Designing a minibinder against a PemK/MazF family toxin

How can a binder cover exposed hydrophobic side chains while satisfying the charges and backbone polar groups that lie among them? This site on a type II toxin-antitoxin system PemK/MazF family toxin, from a candidate division KSB1 bacterium, poses that problem. Every structure and outcome here is computed, and none is measured.

Target sequence: MKSLRIRRGEIYLAQLFEFPHEDETAVGKERPVLVVQNDEDNDNQHYPFVIVAPFSTKKLDRVYKQDVALKAGEGGLGSDSKILLGILRTILKSDLIRRLGKLNKQRLEEVNIKLFRELGFLER

Starting design, a 90-residue minibinder: MSDDAKLIKELNDFKDALKNKESAKELEKKVRKVIKALKKVKNKHLKAPKAYLIQQFEEYLKWLEKEGKPSGILAALTLIAEVMRYLFFH

Computed backbone of the complex, before any changes:
């Protein structure tokens, strides 16, 4: 496999199936995803997986506390969107098609905090 | 037991094995049962993604066989969660 150099915090166009909450069938689509997997696993050419968080442009009036809302132009994305940190996905590294951009440092820190909370490290 | 119910059982058994960090041999056994059950299911929400999901579990099985020890736990748990989301969609 010809390697993409995958880094945590990068945004890729990826092939994945969407959950069919918006029509009656699952749809395989090219969709933006955020790489959240650690770079040791990203760099391991023998490990076939990458863990990603999908973006959504739908239901932007329903941003849950674990989501991160982005404005058009951020991360190389053309539309307002949200990062769905509550539904991490495992896909094959070969399902990453091309790099769209990356989160800036502030946004990645926001992602890190929300992932940390999702994993139960921030008590309330 | 229905094909969906069998798949749910095998997914839960695999999830428990992952959480308990059972040996690679035990994880391989459980993943094979998930693959077998997933091939039989006729749930309409899984119709389109079934072949892809099977491929993912088969790649995980290959990784385990090569690694020889329990690894890729989070990746496997997220695959289980994805199948469960299709099974319980309304």
């Amino acid at each position: 496999m010809k390697s993409l150099r995958i880094r945590r915090g990068e945004i890729y166009l990826a092939q994945l199936f969407e959950f069919p909450h918006e029509d009656e069938t699952a749809v395989g689509k090219e969709r933006p995803v955020l790489v959240v997997q650690n770079d040791e696993d990203n760099d391991n050419q023998h490990y076939p997986f990458v863990i990603v968080a999908p973006f959504s442009t739908k239901k932007l009036d329903r941003v849950y506390k674990q989501d991160v809302a982005l404005k058009a132009g951020e991360g190389g994305l053309g539309s307002d969107s949200k990062i769905l940190l509550g539904i991490l996905r495992t896909i094959l590294k070969s399902d990453l098609i091309r790099r769209l951009g990356k989160l800036n440092k502030q946004r990645l820190e926001e992602v890190n905090i929300k992932l940390f909370r999702e994993l139960g490290f921030l008590e309330r | 037991m229905s094909d969906d119910a069998k798949l749910i059982k095998e997914l839960n058994d695999f999830k428990d094995a992952l959480k308990n960090k059972e040996s690679a041999k035990e994880l391989e056994k459980k993943v094979r049962k998930v693959i077998k059950a997933l091939k039989k299911v006729k749930n309409k929400h899984l119709k389109a993604p079934k072949a892809y999901l099977i491929q993912q579990f088969e790649e995980y099985l290959k990784w385990l066989e090569k690694e020889g020890k329990p690894s890729g736990i989070l990746a496997a748990l997220t695959l289980i969660a994805e199948v469960m989301r299709y099974l319980f969609f309304h």

Each candidate is made from, and compared with, the working design, meaning the best so far. Residues belong to the binder unless marked as the target's.

Should A75→S go into affinity maturation?

Prediction: Optional; binding seems unaffected. On helix 4, serine keeps alanine's packing against target F49 and backbone hydrogen bond to target T90, and adds a hydrogen bond to target Y47. Meanwhile F89 loses target P20 and H21, possibly offsetting the gain. Alanine stays.

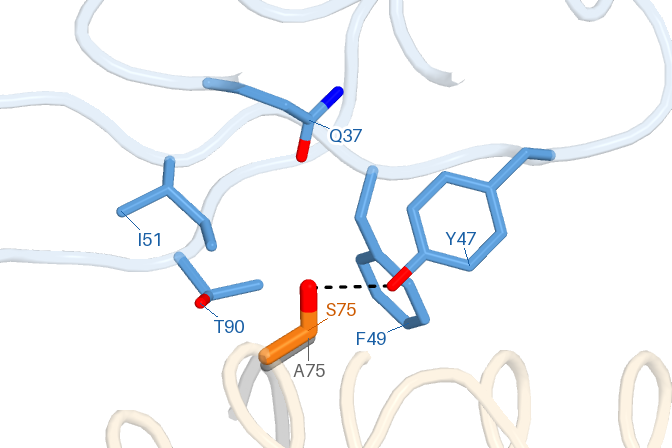
A75→S near target Y47, F49 and T90, with the old side chain gray, the new one orange and target residues blue. Here and below, any dashes link polar atoms that lie close in one sampled model; the text counts only contacts that most of the models share.

Is the candidate with E82→N and R85→E a stronger binder than the working design?

Prediction: No, weaker. On helix 4, the E82 salt bridge to target R89 becomes a hydrogen bond. E85 forms its own bridge to that arginine, but loses R85's packing against target F19 and I87. Moving the charge apparently fails to repay those losses.

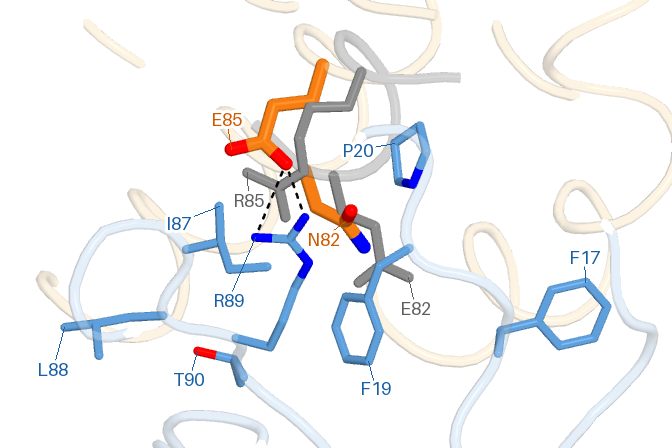
E82→N and R85→E beside target F19, I87 and R89.

True or false: A75→V weakens binding?

Prediction: True, it becomes weaker. Valine touches target Y47, F49, I51 and T90, but the backbone hydrogen bond to target T90 disappears. A side chain branching so near the helix may prevent a close approach.

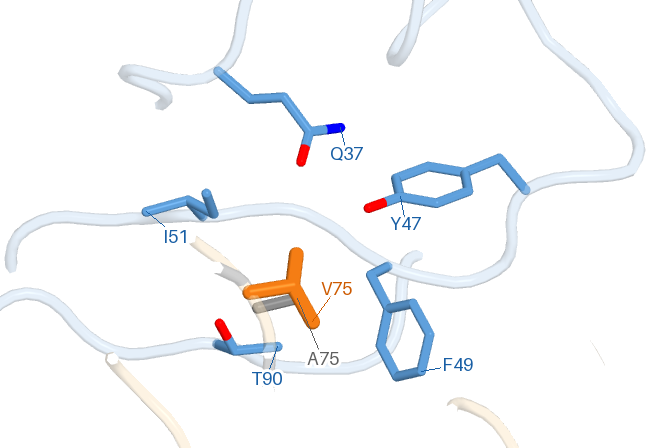
A75→V among target Y47, F49, I51 and T90.

With Y60→M and T78→H, would the binder lose grip?

Prediction: Yes, its grip is expected to loosen greatly. Y60 on helix 3 normally rests against target F49, and T78 on helix 4 hydrogen-bonds to target T90. The candidate cannot be placed reliably on the target, so no new contacts explain the loss, and neither substitution can be blamed alone.

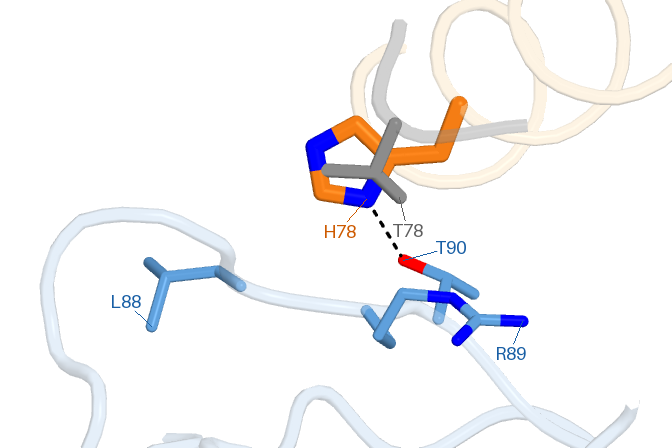
T78→H near target L88, R89 and T90.

Do E82→K and Y86→D leave binding unchanged?

Prediction: No, modelled binding goes down. Lysine gives up the salt bridge to target R89 and only grazes target E18. Aspartate loses tyrosine's packing against target F19, P20 and A26, while R85 and F89 also lose contacts there. Both the reversed charge and the missing ring plausibly contribute.

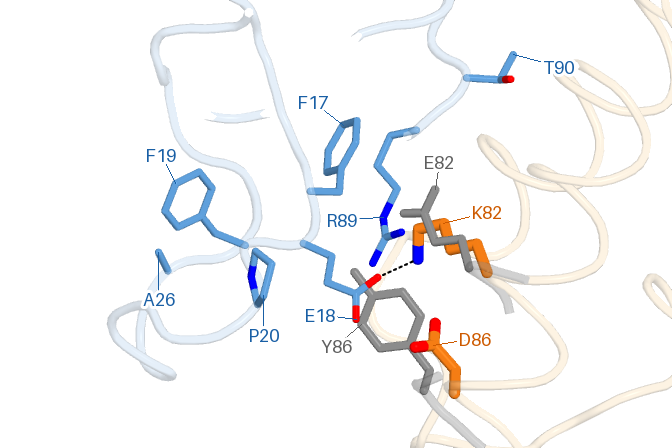
E82→K and Y86→D with target F19, P20, A26 and R89.

If we swap in T78→I, does the binder hold on any differently?

Prediction: Yes, it is expected to hold on far better. Threonine's hydrogen bond to target T90 gives way to packing against target I51, L88, R89 and T90. Burying this largely nonpolar patch seems worth much more than the polar bond. T78→I enters the working design.

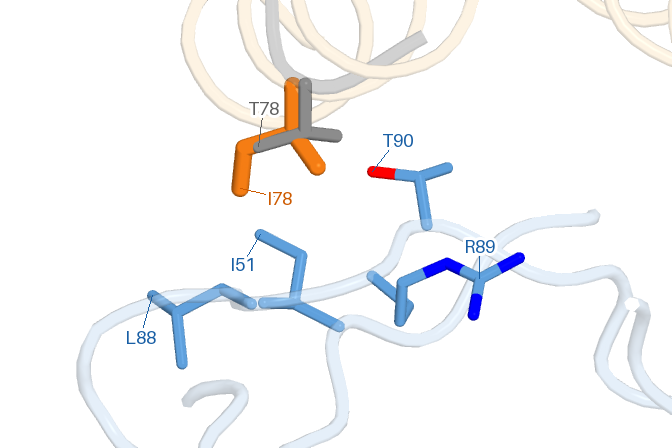
T78→I among target I51, L88, R89 and T90.

Does H45→K belong in affinity maturation?

Prediction: Optional; binding looks about the same. On helix 3, histidine has no steady target contact in this comparison, and lysine merely brushes target A26. Y52 gains a hydrogen bond to the backbone of target L92, without evident benefit. Histidine stays.

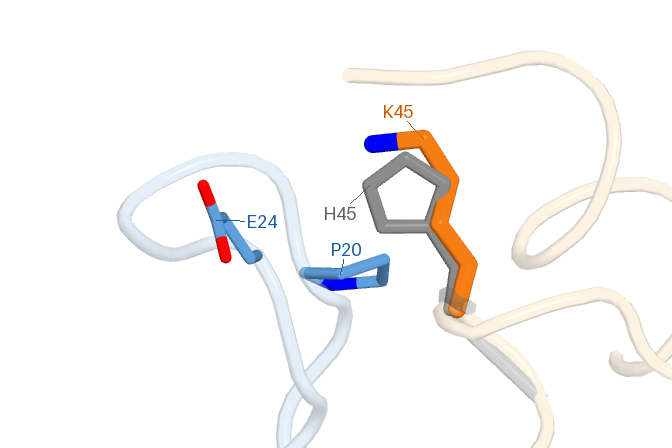
H45→K near target P20 and E24.

Do G72→V and E82→Y make a stronger binder?

Prediction: No, a far weaker one. Valine, in a loop, presses against target Y47, which glycine only grazes. Tyrosine still touches target R89 but cannot form the salt bridge. The binder shifts, with Y86 losing target F19 and P20 and F89 losing target P20. Lost charge pairing, added bulk or reduced loop flexibility could be responsible.

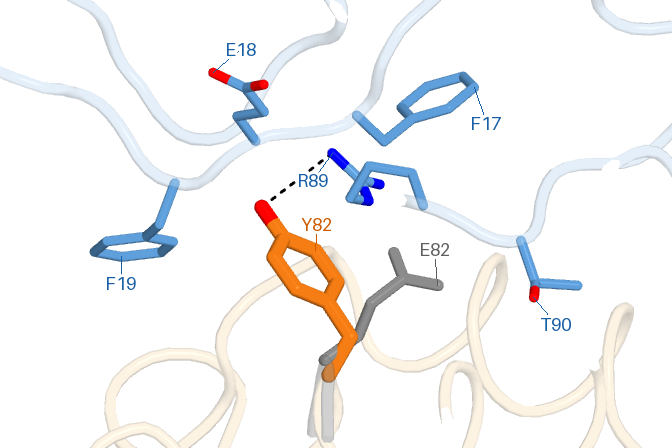
E82→Y beside target F19, R89 and T90.

True or false: Q56→L with H90→Q weakens binding?

Prediction: False, computed binding is stronger. On helix 3, leucine trades glutamine's hydrogen bond to the backbone of target T90 for hydrophobic packing against target I91 and L92. Binder position 90 makes no steady target contact either way, so leucine is the likelier cause, though it is not tested alone. Both substitutions carry forward.

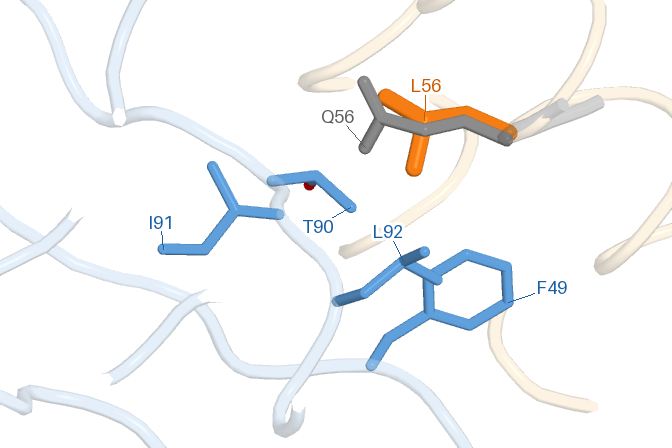
Q56→L with target F49, T90, I91 and L92.

Would L79→M and Y86→W loosen the binder's grip?

Prediction: No, its grip stays about the same. Methionine packs against target F49 and T90, where leucine only skims the latter. Tryptophan keeps tyrosine's partners and adds target F17 and E18. However, E82 loses a hydrogen bond to the backbone of target T90, and R85 approaches the like-charged target R89, perhaps cancelling the gains. Neither substitution is kept.

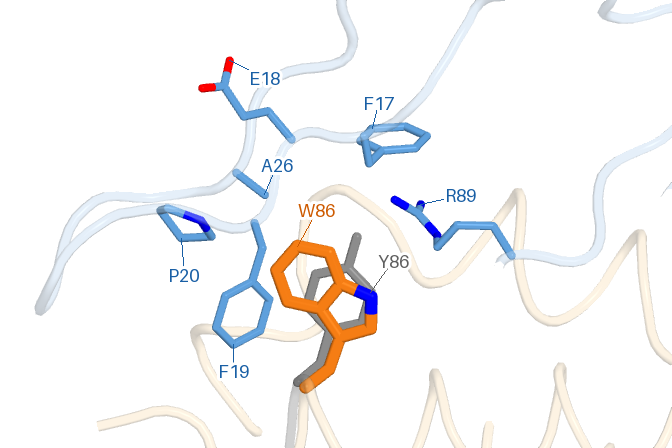
Y86→W among target F17, E18, F19, P20 and A26.

Should K19→E and V83→S go into affinity maturation?

Prediction: No; together they seem to undermine binding. Neither position, on helices 1 and 4 respectively, touches the target steadily before or after, so contacts do not explain the result. An effect on the binder's own fold is possible.

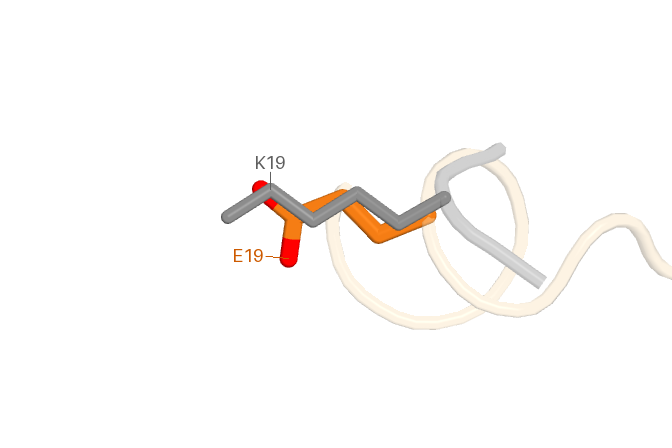
K19→E, with no target residue close enough to draw.

If we swap in E59→L and A75→Y, does the hold change?

Prediction: Yes, it is expected to weaken sharply. Leucine on helix 3 keeps glutamate's contact with target F49 but loses target L92. Tyrosine packs against target F49 and T90 instead of target I51. Y60 also loses target F49, and E82 its bond to the target backbone, suggesting that the large ring crowds the interface.

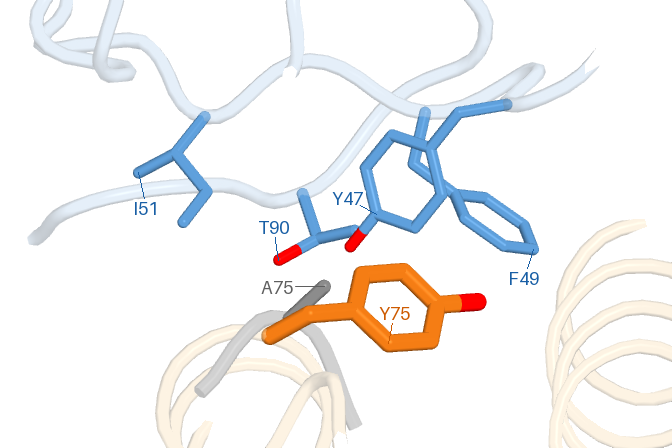
A75→Y among target Y47, F49, I51 and T90.

Are Y52→W and L56→F worth taking into affinity maturation?

Prediction: No; binding seems to suffer. On helix 3, tryptophan keeps target F17 and adds target L16, but forfeits tyrosine's hydrogen bonds to target D95 and the backbone of target L92. Phenylalanine retains leucine's partners, while Y86 loses target A26. The missing hydroxyl is a plausible cause, though the pairing leaves that open.

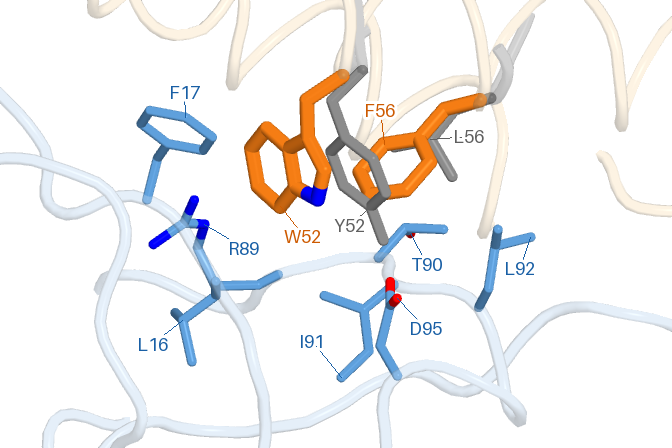
Y52→W and L56→F with target L16, F17, I91, L92 and D95.

Is the F89→L candidate a stronger binder?

Prediction: No, roughly equivalent. In the terminal loop, leucine keeps target P20 but loses target H21. H45 also loses its packing against target P20, and E82 its bond to the target backbone. A smaller hydrophobic side chain apparently suffices here, but phenylalanine stays.

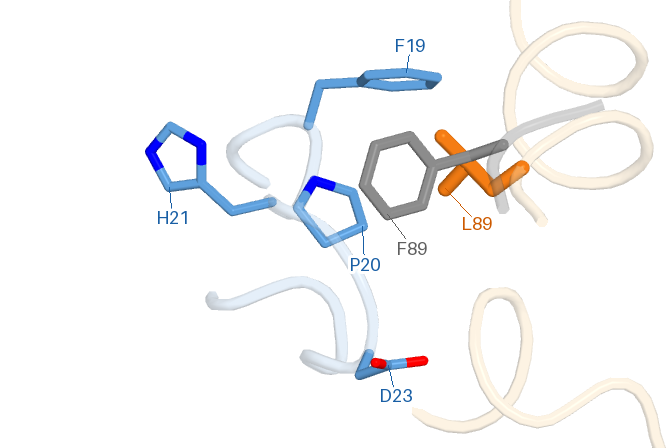
F89→L near target F19, P20 and H21.

True or false: K19→E alone weakens binding?

Prediction: False; modelled binding barely shifts. Position 19 remains away from the target, and although E82 loses its backbone partner, little follows. This points to V83→S as the liability in the earlier pair, perhaps because valine supports the binder's internal packing. Lysine stays.

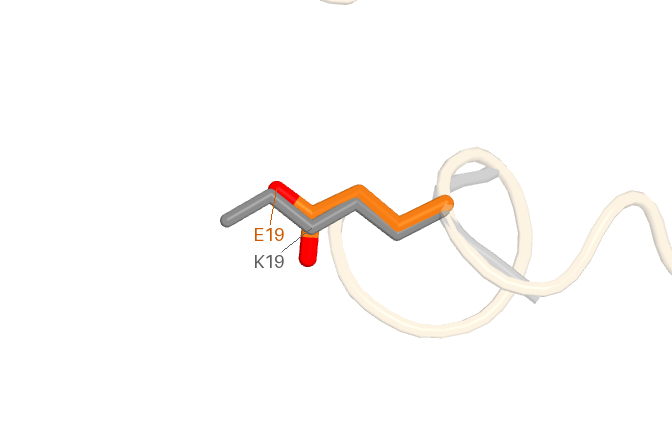
K19→E, too far from the target for any of its residues to appear.

Would H45→Y with L56→W cost the binder grip?

Prediction: Yes, its grip would loosen. Tyrosine rests on target P20, as histidine does in the working design. Tryptophan adds target F49 and T90 to leucine's partners, but A75 moves its packing from target I51 to T90, and E82 loses its bond to the target backbone. The bulky ring may displace neighbouring contacts.

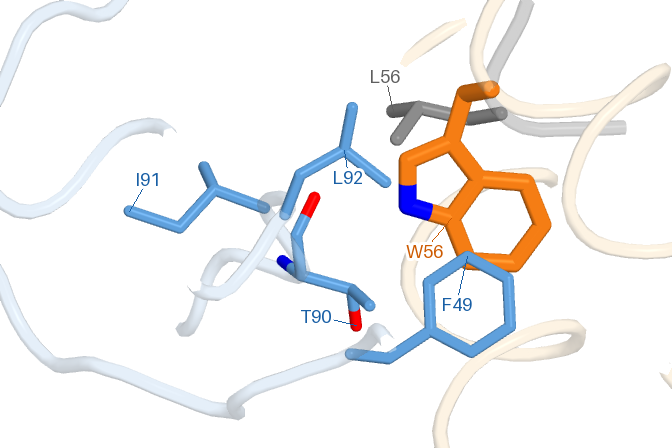
L56→W beside target F49, T90, I91 and L92.

Does A48→K leave binding unchanged?

Prediction: Yes, essentially unchanged. On helix 3, alanine's contact with target F17 is replaced by lysine's with target V27, and E82 again loses its backbone partner. One modest contact seems to stand in for another. Alanine stays.

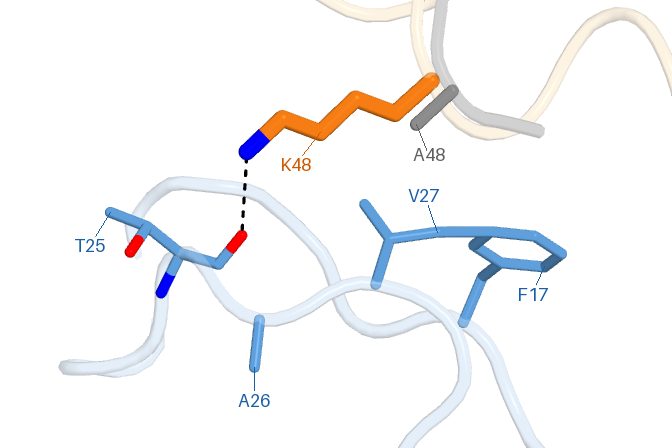
A48→K near target F17, A26 and V27.

With Q55→N and A75→L swapped in, does the binder hold on differently?

Prediction: Yes, its modelled hold is far weaker. The shorter asparagine on helix 3 scarcely reaches target L92, where glutamine packs. Leucine packs against target Y47, F49 and T90 instead of target I51, while Y60 loses target F49 and Y52 its bond to the backbone of target L92. Crowding at position 75 would fit the valine and tyrosine results, though asparagine may contribute.

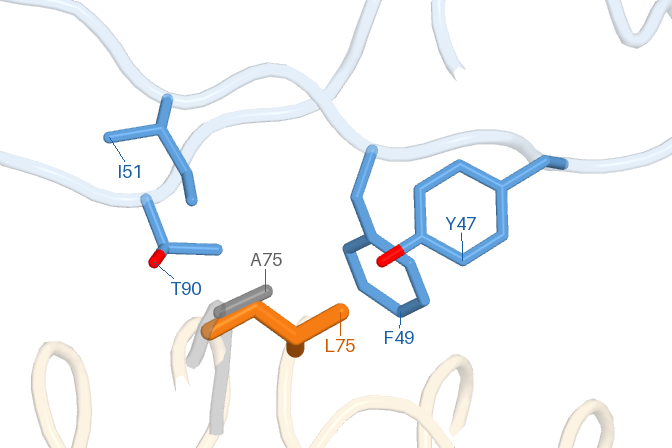
A75→L among target Y47, F49, I51 and T90.

The best design overall carries T78→I, Q56→L and H90→Q. It is predicted to bind far better than the start, with a confidently modelled interface.

Final sequence: MSDDAKLIKELNDFKDALKNKESAKELEKKVRKVIKALKKVKNKHLKAPKAYLIQLFEEYLKWLEKEGKPSGILAALILIAEVMRYLFFQ

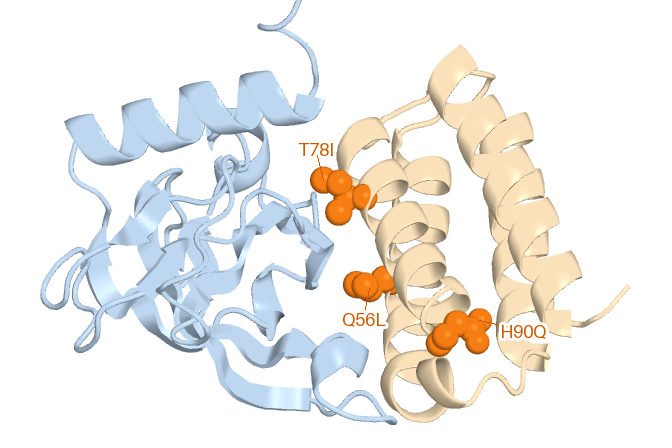
The whole final complex, with the target pale blue, the binder pale orange and the side chains from Q56→L, T78→I and H90→Q as orange spheres.

The predictions favor an interface carried by helices 3 and 4, with aliphatic side chains on the target's hydrophobic patches. Isoleucine at 78, against target I51 and L88, has the clearest support. Leucine at 56, against target I91 and L92, probably helps too. Around these, the favored designs keep tyrosine at 52 bonding to target D95, glutamate at 82 pairing with target R89, and Y60, R85 and an aromatic residue at 86 covering target F49, F19 and P20, although that evidence comes from paired substitutions.

The predictions also favor a small residue at 75, alanine or serine, and retaining valine at 83, while positions 19, 45, 48 and 89 tolerate the single substitutions tried. They argue against bulk at 75 and, less directly, against aromatic rings at 56 or removing the negative charge at 82. Touching more of the target does not by itself improve predicted binding; a side chain seems to help most when it fits without dislodging its neighbours.